A binder for this patch of a pyridoxamine 5'-phosphate oxidase family protein from Actinophytocola sp. must satisfy two kinds of chemistry at once. One part is a helix offering a small greasy surface edged by acidic and polar residues. The other is made of strands and loops where tryptophans lie among several arginines. Oily side chains need the first, acidic groups can answer the arginines, and any positive charge on the binder has to find the few acids. The binder is a nanobody, and both chains are numbered sequentially from their first residue. Every structure here, and every gain, loss or tie, is a computed estimate, not a laboratory measurement.

Target sequence: MIATRVTELGKRECWALLENSEIGRLSYTESAMPVVRAVPFEVDGSGIVVALRASTVRAGAFGRPTIVAFEAGEWARGRYRGWSVRLVGRALAVPDHRPARTSWTDGEPSLYVRVSADVLAGERVGPANDAHPLPRPRGG

Starting nanobody: EVKLVESGGGLVQPGGSLRLSCAASGSKKKFLIMGWYRQTPGKQRDLVADIGLLGDTDYGDSVKGRFTISRDNTKNTVYLQMNSLKPEDTAVYYCYGRGSGGVEYWGQGTQVTVSS

In the modelled starting complex, the binder's CDR2 places Leu53 and Leu54 on the target helix, near Leu17, while its Asp50 and Asp56 form salt bridges with target arginines. CDR1 reaches target Asn20 through Lys29, Lys30 and Leu32. CDR3 runs along target Ser21, Glu22, Glu74 and Trp75. This is the first baseline.

The first mutant carries L54R, in CDR2. It is predicted to weaken binding severely, and the baseline stays. Leu54 packs on target Glu13 and Leu17; for Arg54 the model finds no placement it can trust. A likely reason is that a charged side chain is a poor substitute for an oily one beside Leu17.

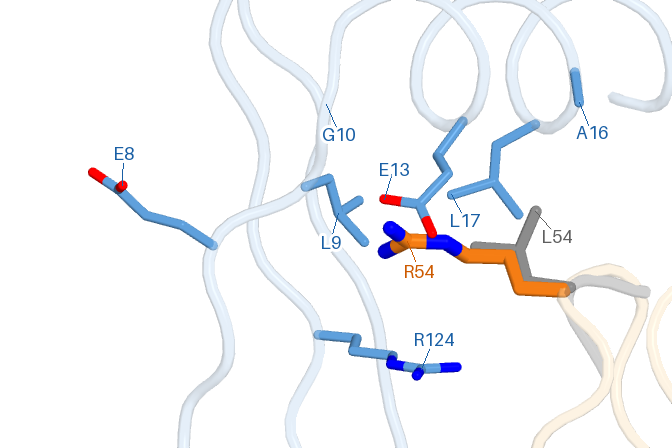
L54R, with the old side chain in gray, the new one in orange and target residues including Glu13 and Leu17 in blue; the mutant is laid onto the earlier pose. Each close-up shows one of several predicted models, with close polar atoms joined by dashes; some don't hold up in repeat predictions, and the text doesn't count them.

Next comes K30R + S100G, one mutation in CDR1 and one in CDR3. This mutant ranks better and becomes the baseline. Arg30 keeps the backbone hydrogen bond to target Asn20 that Lys30 makes. Gly100 gives up the packing of Ser100 on target Ser21 and Glu22 and its hydrogen bond to the Glu22 backbone, and neighbouring Gly101 loses its bond to Glu74. The contacts do not explain the gain, and the two mutations are not separated.

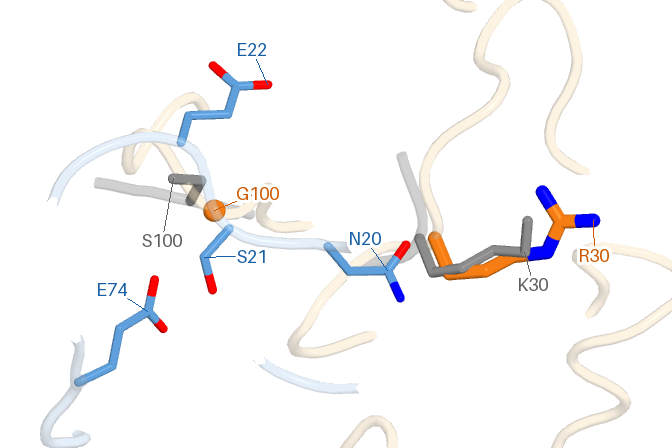
S100G + K30R beside target Asn20, Ser21, Glu22 and Glu74.

The next mutant pairs L54N with G100I. Binding is predicted to be much weaker, so the baseline is kept. Leu54 again starts on target Glu13 and Leu17, while Gly100 only grazes target residues from Asn20 to Glu22 and Glu74. Neither new side chain has a reliable modelled position. Polar Asn54 may suit the oily contact poorly, but bulky Ile100 could equally be to blame.

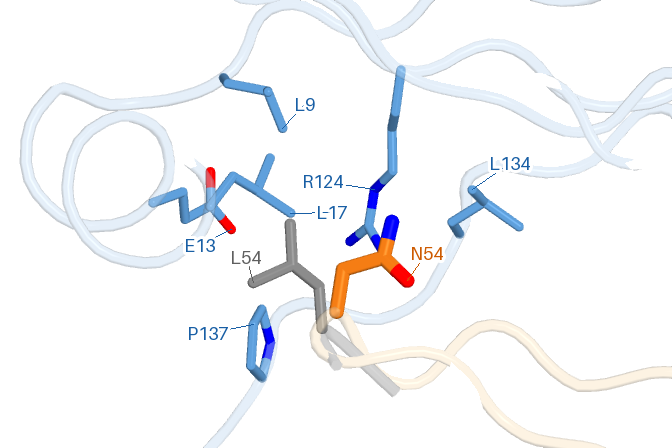
L54N, laid onto the earlier pose, near target Leu9, Glu13, Leu17 and Arg124.

R30G + L54F follows, touching CDR1 and CDR2. The mutant ranks far worse and is dropped. In the baseline, Arg30 holds target Asn20 through its backbone and Leu54 covers Glu13 and Leu17. The mutant's pose is too uncertain to read. Phe54 is still oily, so if it contributes to the loss, its larger size is the likelier problem.

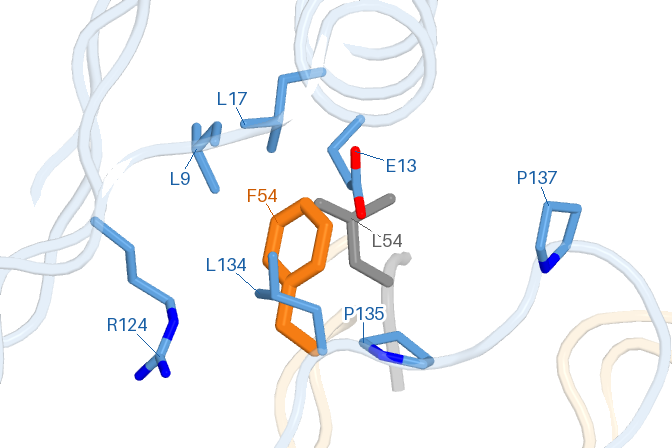
L54F near target Glu13, Leu17 and Arg124.

G52R + D56N changes two CDR2 positions. It is predicted to destabilize the complex strongly, and the baseline remains. Gly52 lies lightly against target Arg81, and Asp56 makes salt bridges with Arg81 and Arg124. No dependable pose shows what replaces them. Charge offers a plausible reason: the pair adds a positive group and removes a negative one near target arginines.

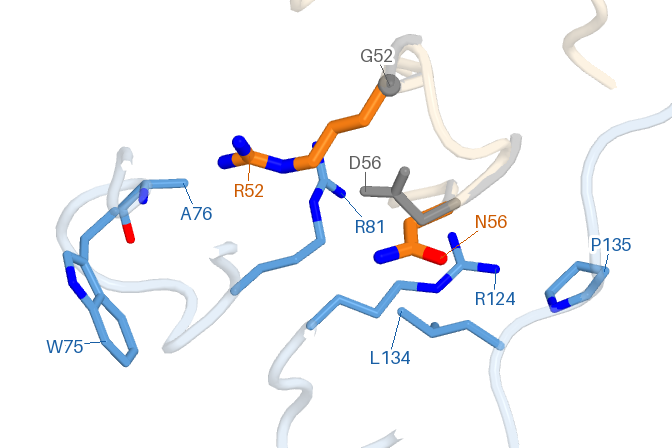
D56N + G52R, laid onto the earlier pose, near target Arg81 and Arg124.

Also in CDR2, G52M + L53F is the next mutant. It ranks worse, though not drastically, and is not adopted. Met52 gains packing on target Arg81 and Gly82, and Phe53 keeps Leu53's contacts with Ala16, Leu17 and Asn20. The binder shifts, however, and Asp56 loses its salt bridge with Arg81, which may outweigh the added packing.

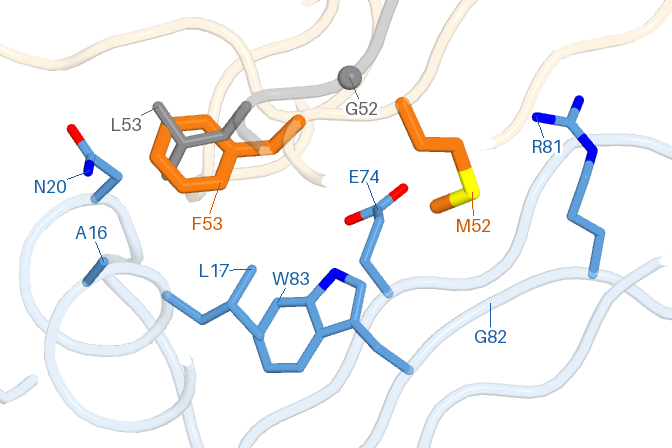
L53F + G52M near target Ala16, Leu17, Asn20 and Arg81.

K29Y + R98S alters CDR1 and CDR3. Predicted binding falls sharply, leaving the baseline unchanged. Lys29 hydrogen-bonds to the backbone of target Ser21, though it sits near the like charge of Arg101; Tyr29 bonds to Arg101 instead. Arg98 has a salt bridge with target Glu74, whereas Ser98 has no steady contact. Losing that charge pairing is a reasonable suspect, but the pose also moves and the mutations are not tested apart.

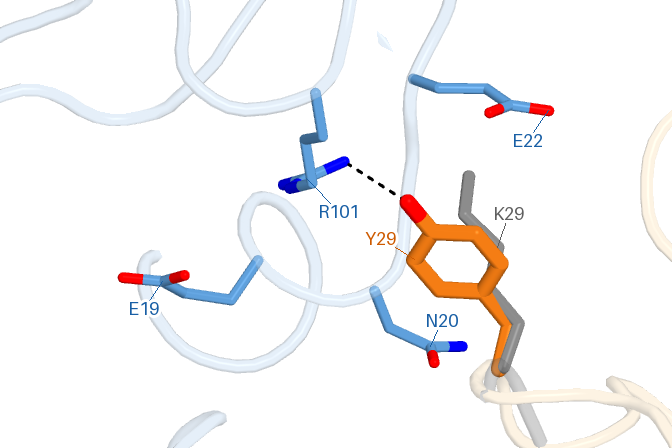
K29Y near target Glu19, Asn20, Glu22 and Arg101, with the old binder laid onto the new pose.

The next mutant has G99R + G100S in CDR3. It is predicted to strengthen binding and becomes the baseline, with serine back at position 100. Gly99 barely meets target Glu74, while Arg99 forms a salt bridge with Glu22. Ser100 packs on Ser21 and Glu22 and hydrogen-bonds to the backbone of Glu22 and Ile23. Arg98 gives up its salt bridge with Glu74. The opposite charges of Arg99 and Glu22 fit the gain, but Ser100 may share in it.

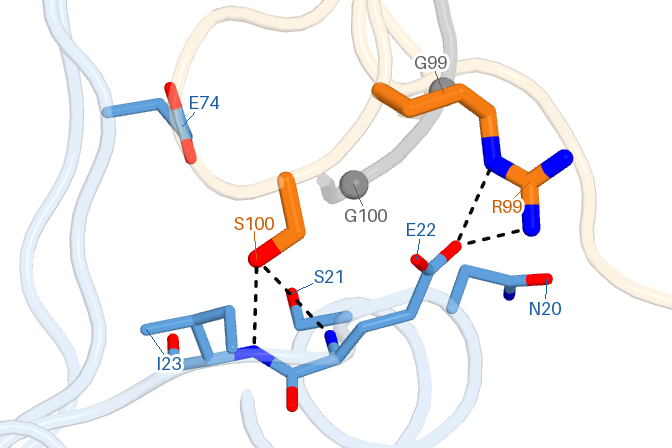
G100S + G99R near target Ser21, Glu22, Ile23 and Glu74.

D56G + R99Y spans CDR2 and CDR3. The mutant ranks far worse, and the baseline holds. Asp56 meets target Arg81 by a backbone hydrogen bond and a salt bridge, and packs on Arg124; Arg99 pairs with Glu22. The model cannot place either replacement with confidence. Both mutations remove a charge that has an opposite partner, a plausible source of the loss.

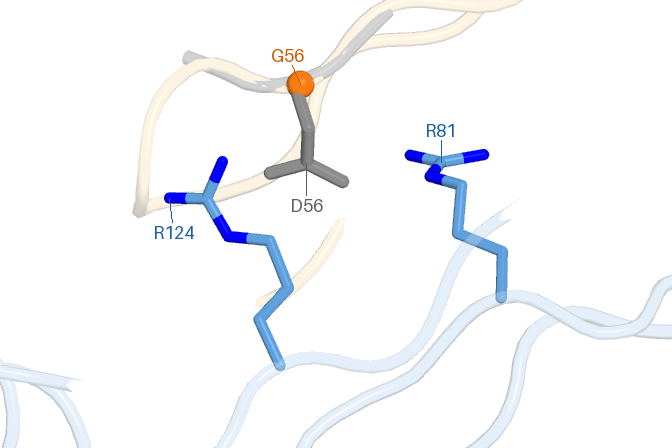
D56G, laid onto the earlier pose, near target Arg81 and Arg124.

Now I33P + R98Y, in CDR1 and CDR3. This is predicted to destabilize the complex badly, so nothing carries forward. Ile33 only brushes target Arg81, while Arg98 hydrogen-bonds to the backbone of Trp75. The mutant has no trustworthy pose. Proline's rigidity might disturb CDR1, but the loss of Arg98 is an equally open explanation.

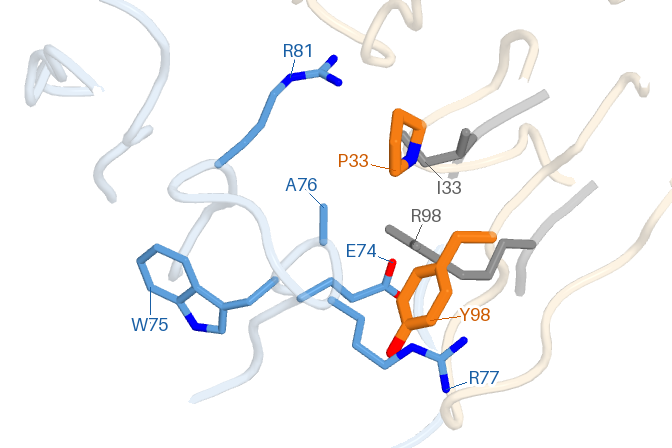
R98Y + I33P near target Glu74, Trp75, Ala76 and Arg81.

S100L stands alone, in CDR3. Binding is predicted to weaken greatly, and the baseline stays. Ser100 packs on target Ser21 and Glu22 and hydrogen-bonds to the backbone of Glu22 and Ile23. Leu100 has no clear modelled position. Leucine is larger and cannot form a side-chain hydrogen bond, which probably accounts for the drop.

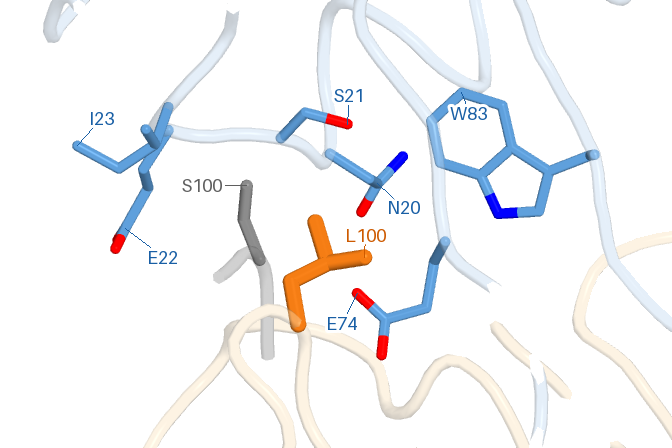
S100L near target Ser21, Glu22 and Ile23.

The next mutant carries R30K + D58W, in CDR1 and CDR2. It ranks about level with the baseline, which is retained. Lys30 makes the same contacts with target Asn20 as Arg30. Asp58 has a salt bridge with Arg79; Trp58 replaces it with packing on Arg79 and Arg81. That aromatic packing may offset the lost charge pairing.

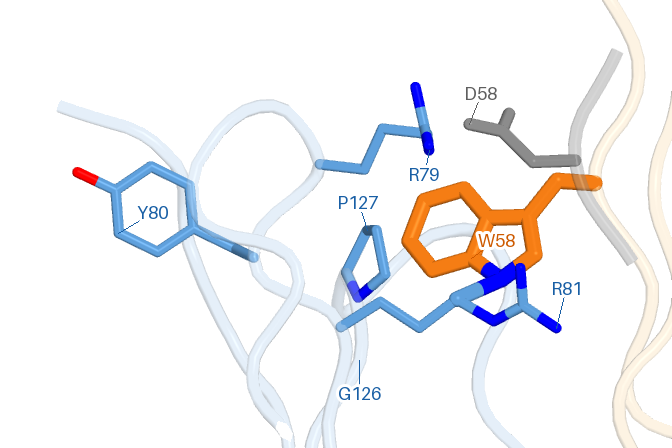
D58W near target Arg79 and Arg81.

I33W is a single CDR1 mutation. It is predicted to stabilize the complex, and it joins the baseline. Ile33 barely reaches target Arg81, but Trp33 packs on Glu74, Trp75, Ala76, Gly82 and Trp83. The pose adjusts, with Tyr37 and Tyr96 now packing on Arg77. The broad aromatic side chain probably gains by covering the tryptophan-rich surface.

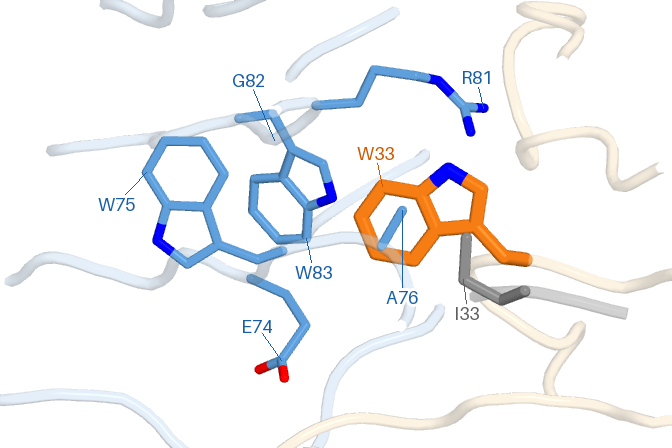
I33W near target Trp75, Ala76, Gly82 and Trp83.

L54P + D58S returns to CDR2. The mutant ranks far worse and is rejected. Pro54 keeps contact with target Leu17 but loses Glu13, while Ser58 packs on Arg81 without Asp58's salt bridges to Arg79 and Arg81. Reduced packing and lost charge pairing both fit the result, and their shares are unknown.

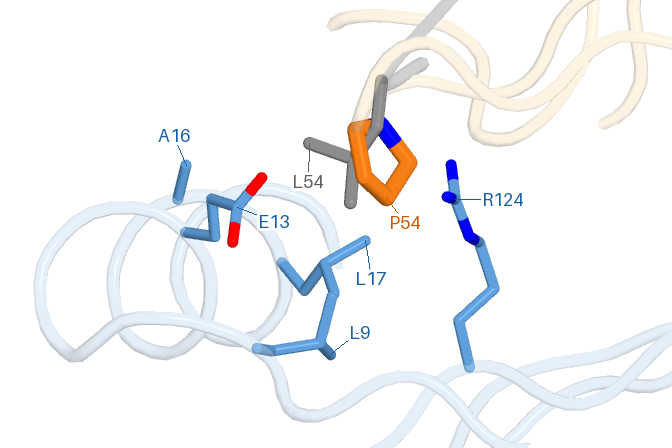
L54P near target Glu13, Ala16 and Leu17.

R99K makes a small change in CDR3. Predicted binding is essentially unchanged, and the baseline keeps Arg99. That residue's salt bridge with target Glu22 disappears; Lys99 only skims Glu74, and Lys29 loses its bond to the Glu19 backbone. The tie suggests that the modelled salt bridge is not decisive by itself.

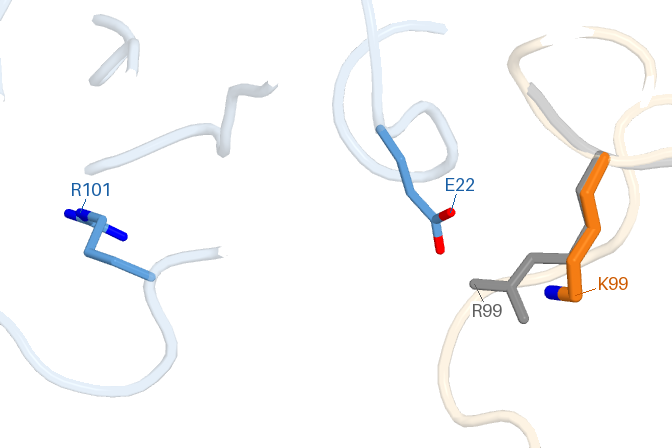
R99K near target Glu22 and Arg101.

L53M + R98P joins CDR2 to CDR3. It is predicted to weaken binding markedly, and the baseline survives. Met53 retains packing on target Leu17 and Asn20 and adds Ala16. Arg98 bonds to the Trp75 backbone and packs on Ala76 and Arg77, but Pro98 has no steady contact. Those losses at position 98 are the clearer suspect, though not an isolated one.

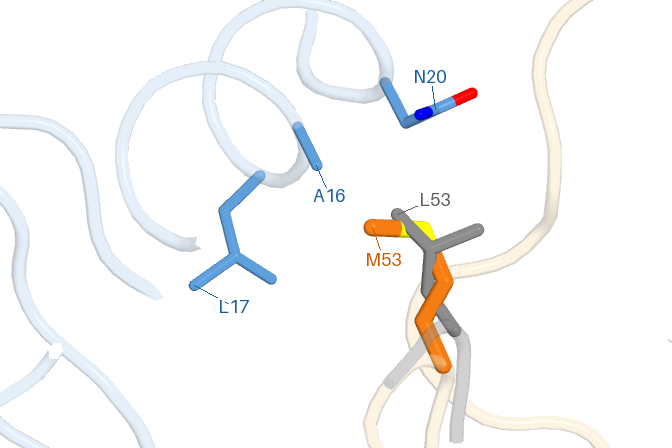
L53M near target Ala16, Leu17 and Asn20.

R30V + L54R pairs CDR1 with CDR2. This mutant ranks far worse, and the baseline is unchanged. Arg30 holds target Asn20, and Leu54 packs on Glu13 and Leu17; neither replacement is placed reliably. Arg54 again puts charge where an oily side chain sat, a likely cause given that L54R also fails alone.

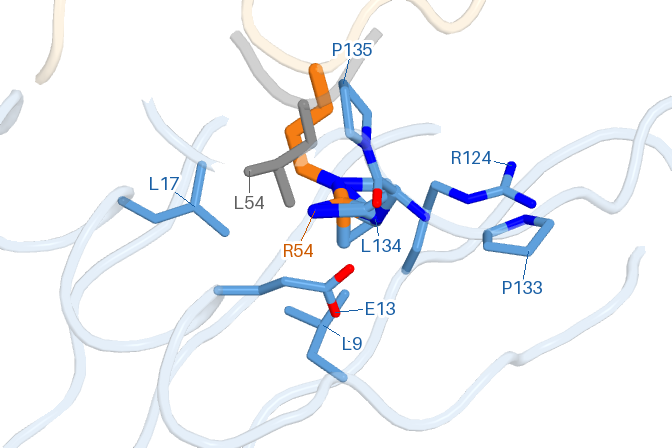
L54R near target Glu13, Leu17 and Arg124.

The best design is therefore the baseline reached with I33W. It differs from the start by K30R + I33W + G99R, and its binding is predicted to be much stronger.

Final nanobody: EVKLVESGGGLVQPGGSLRLSCAASGSKKRFLWMGWYRQTPGKQRDLVADIGLLGDTDYGDSVKGRFTISRDNTKNTVYLQMNSLKPEDTAVYYCYGRRSGGVEYWGQGTQVTVSS

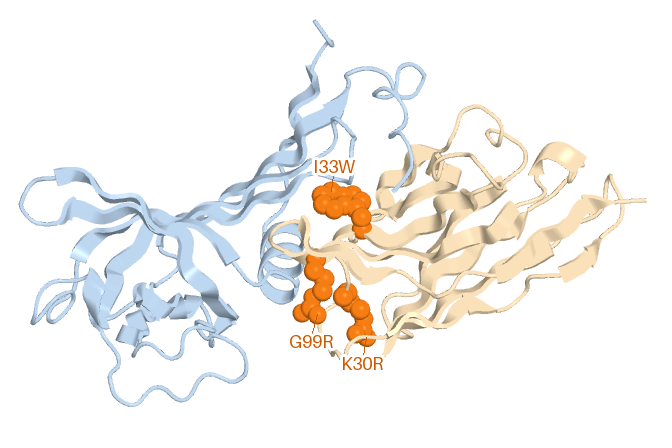
The whole final complex, with the target pale blue, the binder pale orange and the side chains that differ from the start shown as orange spheres.

The predictions favor a binder that meets each part of this site with a different chemistry. On the target helix, Leu54 should stay a leucine: arginine fails there alone, and asparagine, phenylalanine and proline fail in pairs. Leu53 belongs to the same oily contact, but its replacements were never tested alone. Against the strands, a broad aromatic at position 33 is the clearest gain, since I33W acts by itself.

Facing the target's arginines, acidic side chains at positions 50 and 56 look well suited. Asp50 is untested, and both losses at Asp56 came with a second mutation. Position 58 is more forgiving, as tryptophan there, paired with R30K, costs nothing overall. In CDR3, position 100 favors a small residue: serine and glycine both occur in improved designs, while leucine alone is very damaging. Arg98 seems worth keeping, because every mutant that replaces it does far worse, always with a partner mutation. At position 99, arginine and lysine rank alike, so a positive charge is acceptable but its exact form matters little. Position 30 can be lysine or arginine, its contact being made through the backbone.

What to avoid, then, is charge on the oily helix contact, bulk at position 100, and the careless loss of acids that face arginines.